A lone glutamate, carried on a β-strand amid aromatic and aliphatic side chains, stands out in the binding site of the STAS/SEC14 domain-containing protein from Seohaeicola. The designs set against this target are helical minibinders of 66 residues. All structures and effects described here come from computation, and none from experiment.

Target sequence: MTCRYDIFPDLNVARIIYAGYPKARDVVELIDALERDPKYHRTVDEIIHLSCIKWPKVDLAVVDNLCELIGGLFRMNNRCKRIAVVASQEPGRLIAARFLRVMERNSRLRAAYFTQTHPAMRFLGVCDGRLLEHAAPTPRLV

Starting binder: MSELEKAFEELIEVLKKNPDNYEKIREAAKKFLEAAKKDDSDFFNPPITFVLFMLASFFSFFRGKK

Predicted structure:
């Protein structure tokens, strides 16, 4: 599974994991699932993991031009959430940097990039071992 | 050009021409998202996927929720 999430209501954190070769359809399914989840709302903080993305070489000029343009898409967001982006290897680190650049154009958001999960948890004001586990979900046997 | 690619280009043009018109931006983004839901292509498109990554973090904006 290339896109998945878990919500931890007691922490007010959603953990989003992108892995492998996420396609537009995969991300749309994630968006659709988040829209239906009553535990997800605009004030839920986010930790986004990008270390397991295996995209081939990406045209950086195209992505950078997009960062300049899409900042307006997010200017209407409020300042009620924090977003931590975690990536320890390429291409996830490159994507994380672009994520942050877009977020910084929206002064109403608090966003930061980290190479490790623990500093990201500290940025979100949480300390819980559940957020250190982002492997694929264990199949249910029942 | 697929309908998803057309809707993406329209979104980009709206953003360029109307950077402060939130209603136009919202409508173009909704069209793009609907086109992405219908798209059956399995082709890798990093620019479109990157924009969808950003939308996943802010999807409540498109539903008019508080």
């Amino acid at each position: 599974m290339t896109c998945r999430y878990d919500i931890f209501p007691d922490l007010n954190v959603a953990r989003i994991i992108y892995a492998g070769y996420p396609k537009a359809r995969d991300v749309v399914e994630l968006i659709d699932a988040l829209e239906r989840d009553p535990k997800y709302h605009r004030t839920v903080d986010e930790i986004i993991h990008l270390s397991c993305i295996k995209w081939p070489k990406v045209d950086l000029a195209v992505v950078d031009n997009l960062c300049e343009l899409i900042g307006g898409l997010f200017r209407m967001n409020n300042r009620c959430k924090r977003i931590a982006v975690v990536a320890s290897q390429e291409p996830g680190r490159l994507i994380a940097a672009r994520f942050l650049r877009v977020m910084e154009r929206n002064s109403r958001l608090r966003a930061a990039y980290f190479t490790q999960t623990h500093p990201a948890m500290r940025f979100l004001g949480v300390c819980d071992g559940r957020l250190l586990e982002h492997a694929a979900p264990t199949p249910r046997l029942v | 050009m697929s309908e998803l690619e057309k809707a993406f280009e329209e979104l980009i043009e709206v953003l360029k021409k109307n950077p402060d018109n939130y209603e136009k931006i919202r409508e173009a983004a909704k069209k793009f998202l609907e086109a992405a839901k219908k798209d059956d292509s399995d082709f890798f498109n990093p620019p479109i996927t990157f924009v969808l990554f950003m939308l996943a973090s802010f999807f409540s904006f498109f539903r008019g929720k508080k």

The binder's third helix lays F50, F53 and M54 against nonpolar target residues, while its S57 hydrogen-bonds to that glutamate, E46. Each mutant is made from the incumbent, the best design so far, and compared with it. The binder's mutations come in threes, so individual contributions can only be inferred.

The first mutant changes M to Q at position 54, F to L at 59 and K to M at 66, and is predicted to bind worse. No reliable complex emerges. In the incumbent, M54 lies against target F74, F99, V102 and M103, where a polar amide would probably be poorly accommodated.

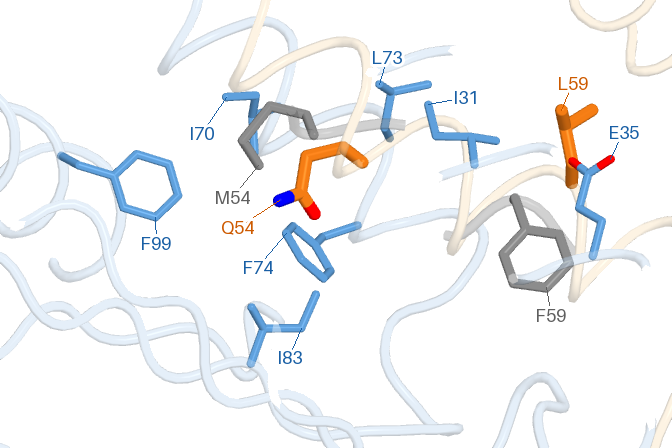
M to Q at 54 and F to L at 59 near target I31, F74 and F99, with old side chains gray, new ones orange and target residues blue. In every panel, a dashed line is a polar contact in that particular model; the text counts only contacts that most of the models share.

Changing F to W at position 8, L to H at 33 and P to G at 47 is predicted to be harmful. The binding mode is uncertain. The mutations enlarge a ring that rested on target L66, add polarity near target I31 and replace a rigid proline beside target V62 with flexible glycine.

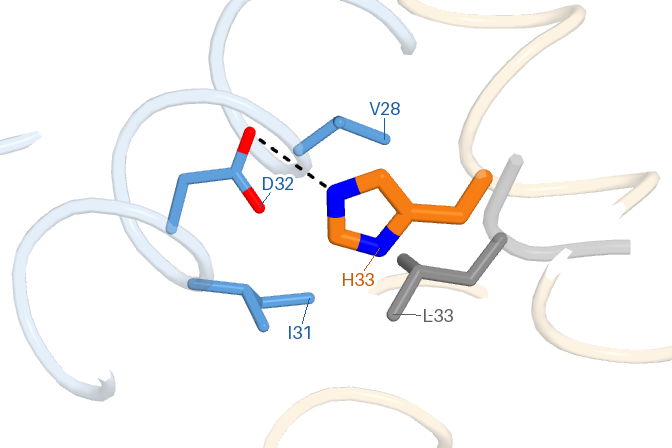
L to H at 33, beside target V28, I31 and D32.

With L to P at position 33, F to H at 44 and V to A at 51, the design is expected to be a far weaker binder. It cannot be placed with confidence. Proline may break the second helix, while the other mutations reduce the nonpolar surface that met target W55, P56 and I70.

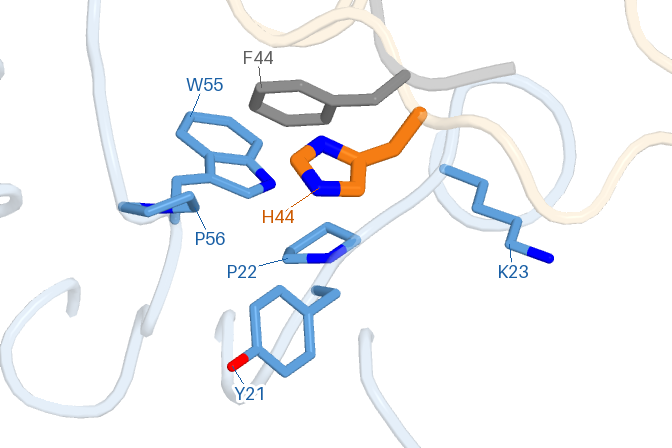
F to H at 44, near target Y21, W55 and P56.

A mutant carrying I to F at position 12, I to L at 48 and A to W at 56 is predicted to bind much worse. Its position on the target is unresolved. Binder A56 sits directly against target I31, where an indole may not fit.

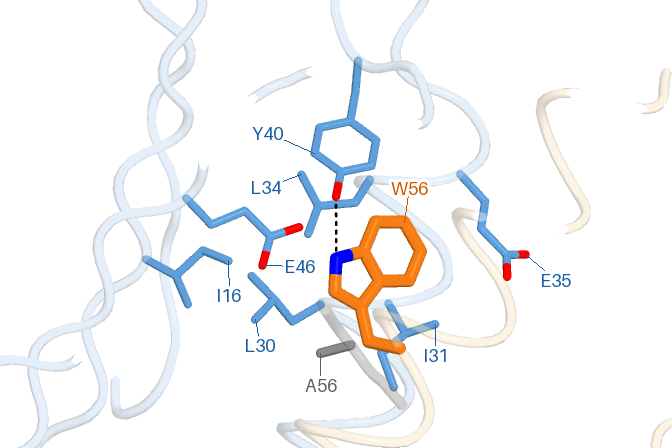
A to W at 56, among target I31, L34 and Y40.

Together, F to I at position 8, F to Y at 58 and F to V at 61 are predicted to be very harmful. No dependable structure shows why. The original F58 contacts target F74, I83, M103 and L109, oily surroundings that could penalize a hydroxyl, and the other two mutations remove interface rings.

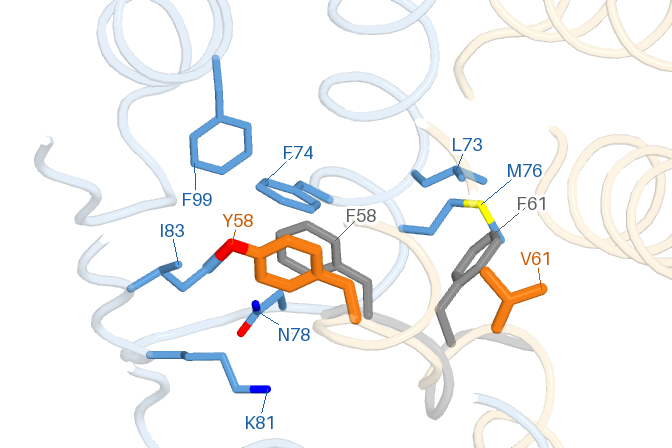
F to Y at 58 and F to V at 61, with target F74, M76 and I83.

A much weaker binder is expected from D to E at position 20, L to Y at 52 and K to N at 66. There is no convincing bound arrangement. Tyrosine may be too bulky for leucine's place against target A24, V27 and V28, and lengthening binder D20 could disturb its salt bridge to target R75.

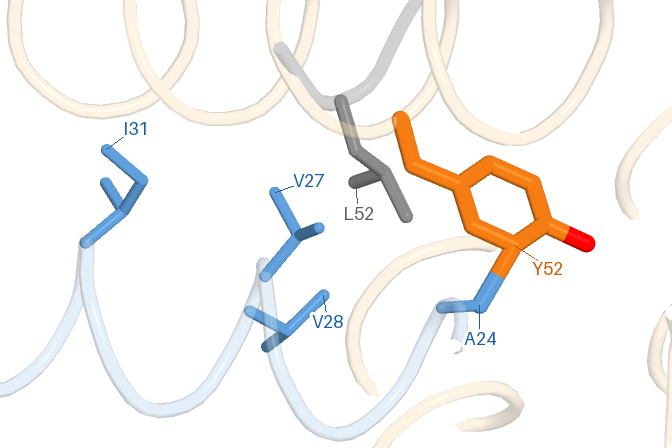
L to Y at 52, facing target A24, V27 and V28.

The mutant with T to I at position 49, F to D at 50 and L to I at 52 is predicted to bind far worse. Its docking is uncertain, but the incumbent's F50 lies against target C67, I70, R98 and V102. Aspartate would give up that packing and probably be costly to strip of water, despite the nearby arginine.

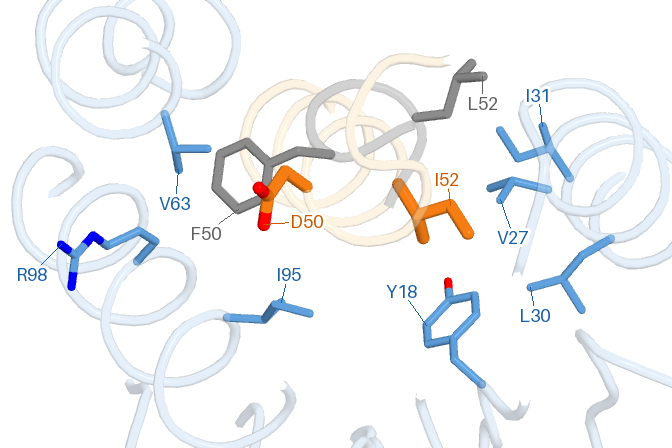
F to D at 50 and L to I at 52, overlaid on the incumbent's pose near target V27, I95 and R98.

Changing T to V at position 49, F to M at 53 and S to Q at 60 gives a mutant predicted to bind far better. Valine swaps threonine's hydroxyl for a methyl, keeping target W55 and adding P22 and K23. Methionine touches less of the target than the ring did but retains Y18, V27, W55 and F99, and its flexibility may suit this aromatic pocket. Glutamine keeps target R42 and also reaches R79. All three mutations pass into the new incumbent.

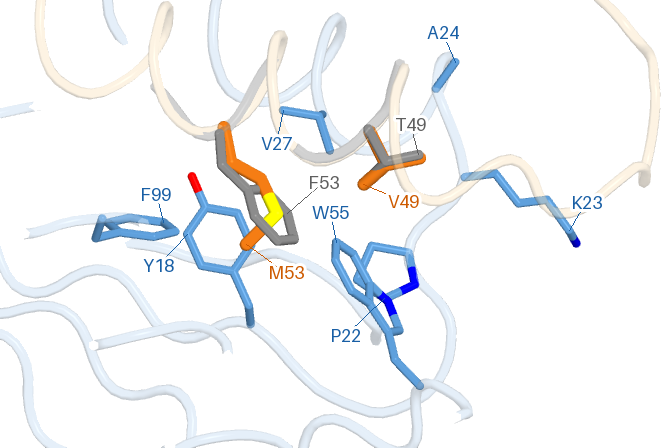
F to M at 53 and T to V at 49, with target Y18, P22, W55 and F99.

The combination of K to R at position 30, S to Q at 57 and F to M at 58 is predicted to be very helpful. Like serine, Q57 hydrogen-bonds to target E46, but it also bonds to R79, lies against F74 and M103, and makes backbone hydrogen bonds with N77 and R79 instead of K81. A polar tip on a nonpolar stem seems to match this mixed surface. Binder M58 trades target L109 for L73, while binder R30 makes no stable contact. This mutant becomes the incumbent.

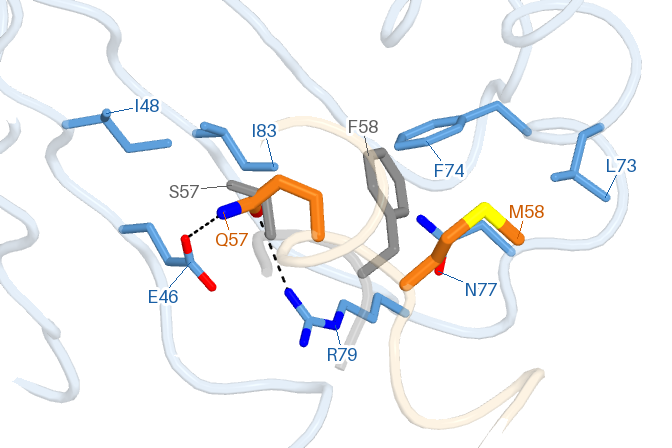
S to Q at 57 and F to M at 58, near target E46, F74, N77 and R79.

With D to W at position 42, Q to E at 57 and F to N at 59, a weaker binder is expected. E57 gains a salt bridge to target R79 but brings its negative charge close to E46. Asparagine forfeits the ring's packing on target I31, L34, E35 and Y40, and tryptophan only grazes target K23.

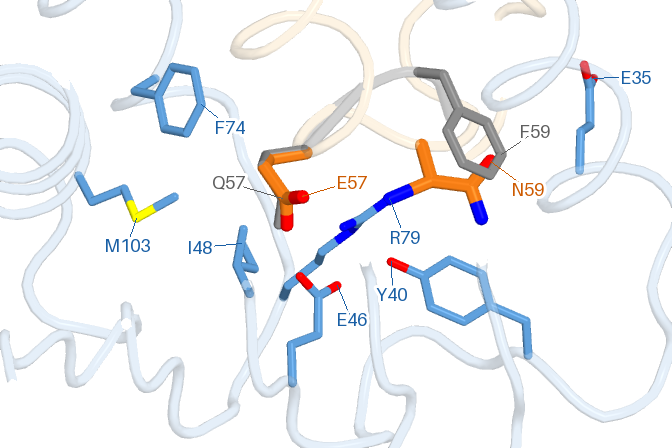
Q to E at 57 and F to N at 59, with target Y40, E46 and R79.

Mutating A to V at position 36, P to D at 46 and Q to M at 57 is predicted to be very harmful. Methionine finds nonpolar partners in target I48, F99 and M103 but loses glutamine's hydrogen bonds. Aspartate gives up proline's packing on target W55 and V58. The binder shifts, and its F44 leaves target Y21, P22 and P56.

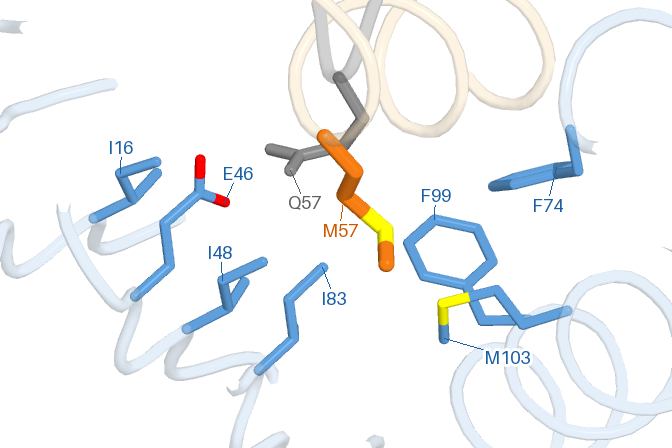
Q to M at 57, among target E46, I48, F99 and M103.

The mutant bearing F to I at position 44, L to I at 52 and Q to N at 57 is predicted to bind worse. Asparagine keeps the backbone hydrogen bonds but, one methylene shorter, loses the side-chain bonds to target E46 and R79, suggesting that reach matters. Binder I44 loses target P22 and P56, though I52 adds target V28.

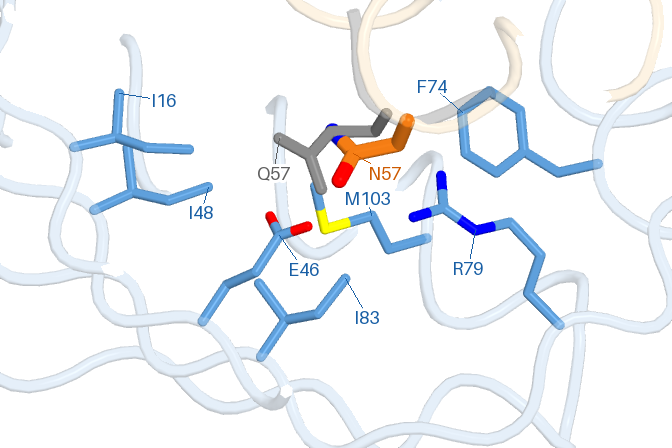
Q to N at 57, near target E46, F74 and R79.

D to L at position 40, L to H at 55 and Q to G at 57 are expected to make a much weaker binder. No trustworthy complex is obtained. The side chains that paired with target R25 and E46 are both gone, and glycine may also loosen the third helix.

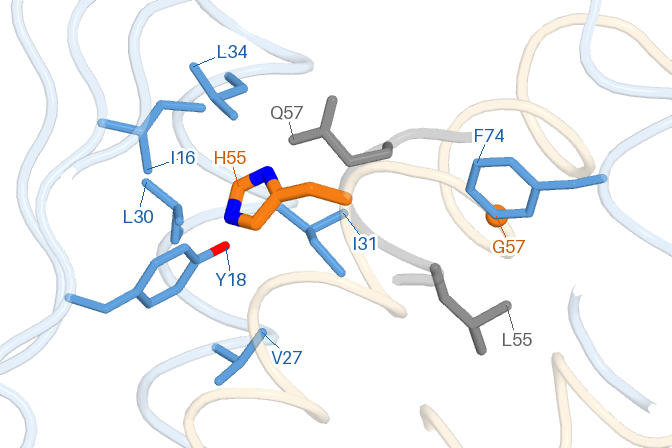
L to H at 55 and Q to G at 57, overlaid on the incumbent's pose near target I31 and F74.

After Q to I at position 57, M to F at 58 and F to L at 59, the design is predicted to bind worse. Isoleucine nestles among target I48, F74, I83, F99 and M103 but offers E46 no hydrogen bond. Leucine merely brushes target I31 and E35, and the first helix loses packing on target L66 and L69. New salt bridges elsewhere apparently do not compensate.

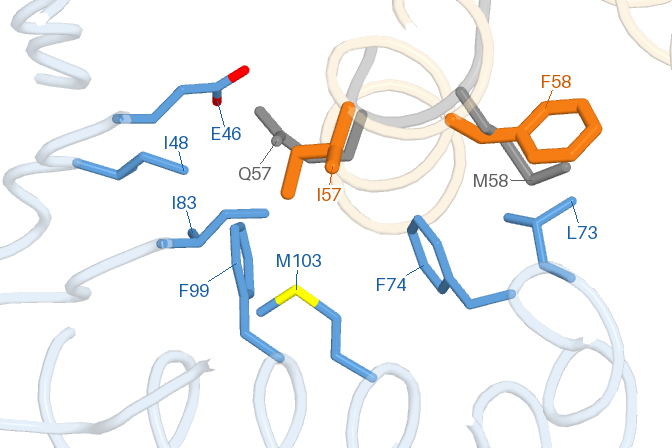
Q to I at 57 and M to F at 58, with target E46, I48, L73 and F74.

Changing D to E at position 39, F to I at 44 and M to W at 54 is predicted to be very harmful. Tryptophan keeps methionine's partners, so its contacts alone do not explain the result. However, binder positions 44, 50 and 53 all lose target W55, perhaps through the smaller loop residue or crowding by the new indole.

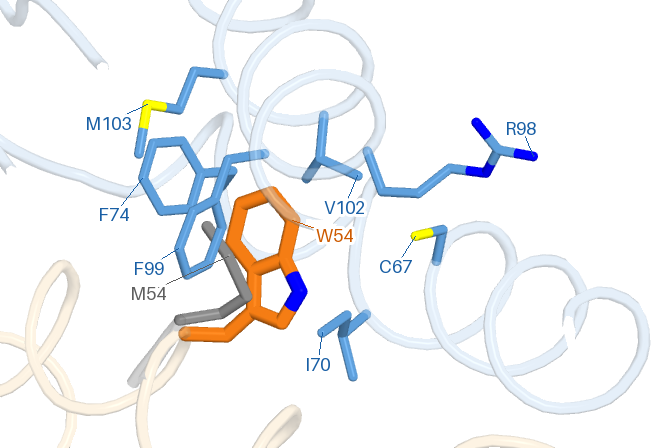
M to W at 54, among target I70, F74, F99 and M103.

A mutant with A to G at position 36, A to P at 56 and F to L at 59 is predicted to bind far worse. Proline still touches target I31, but the backbone hydrogen bond to R79 disappears, possibly through helix distortion. Glycine loosens contact with target A24, and leucine retains only target Y40.

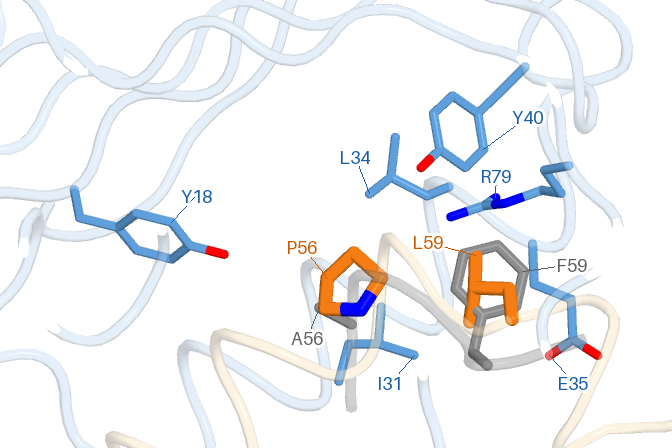
F to L at 59 and A to P at 56, near target I31, Y40 and R79.

From L to F at position 15, V to G at 51 and M to E at 58, a much weaker binder is expected. Glutamate gains a hydrogen bond to target N77 and a salt bridge to R79. Yet binder positions 15 and 58 both release target L73, and glycine gives up packing on target L66 and I70. These nonpolar losses plausibly outweigh the polar gains.

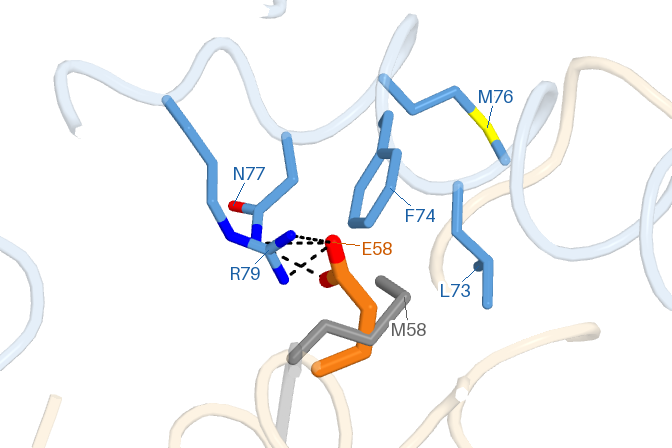
M to E at 58, with target L73, N77 and R79.

The best design overall is the incumbent carrying R30, V49, M53, Q57, M58 and Q60. Its interface is modelled with confidence, and it is predicted to bind far better than the start.

Final binder: MSELEKAFEELIEVLKKNPDNYEKIREAARKFLEAAKKDDSDFFNPPIVFVLMMLAQMFQFFRGKK

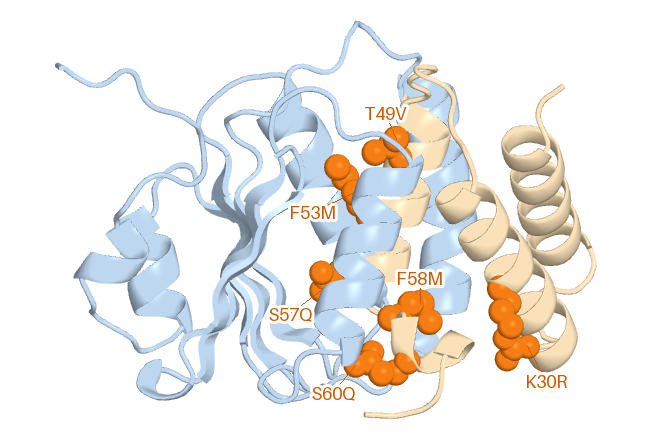
The final complex, with the target pale blue, the binder pale orange and side chains that differ from the start as orange spheres.

The predictions favor a binder whose third helix presents a nonpolar face: V49 and M53 by target P22 and W55, F50 and V51 by target L66, and M54 by target F74 and F99. Phenylalanines at binder positions 44 and 59 flank this core, covering target W55 and I31 respectively. At position 57 they favor glutamine, neutral and long enough to hydrogen-bond to both target E46 and R79, supported by binder A56, M58 and Q60.

They disfavor polar or charged replacements in the core, larger rings at binder positions 52, 54 and 56, smaller side chains at 44, 51 and 59, and new glycines or prolines in helices. Each preference is inferred from grouped mutations, but together they point to close nonpolar packing around one well-placed amide.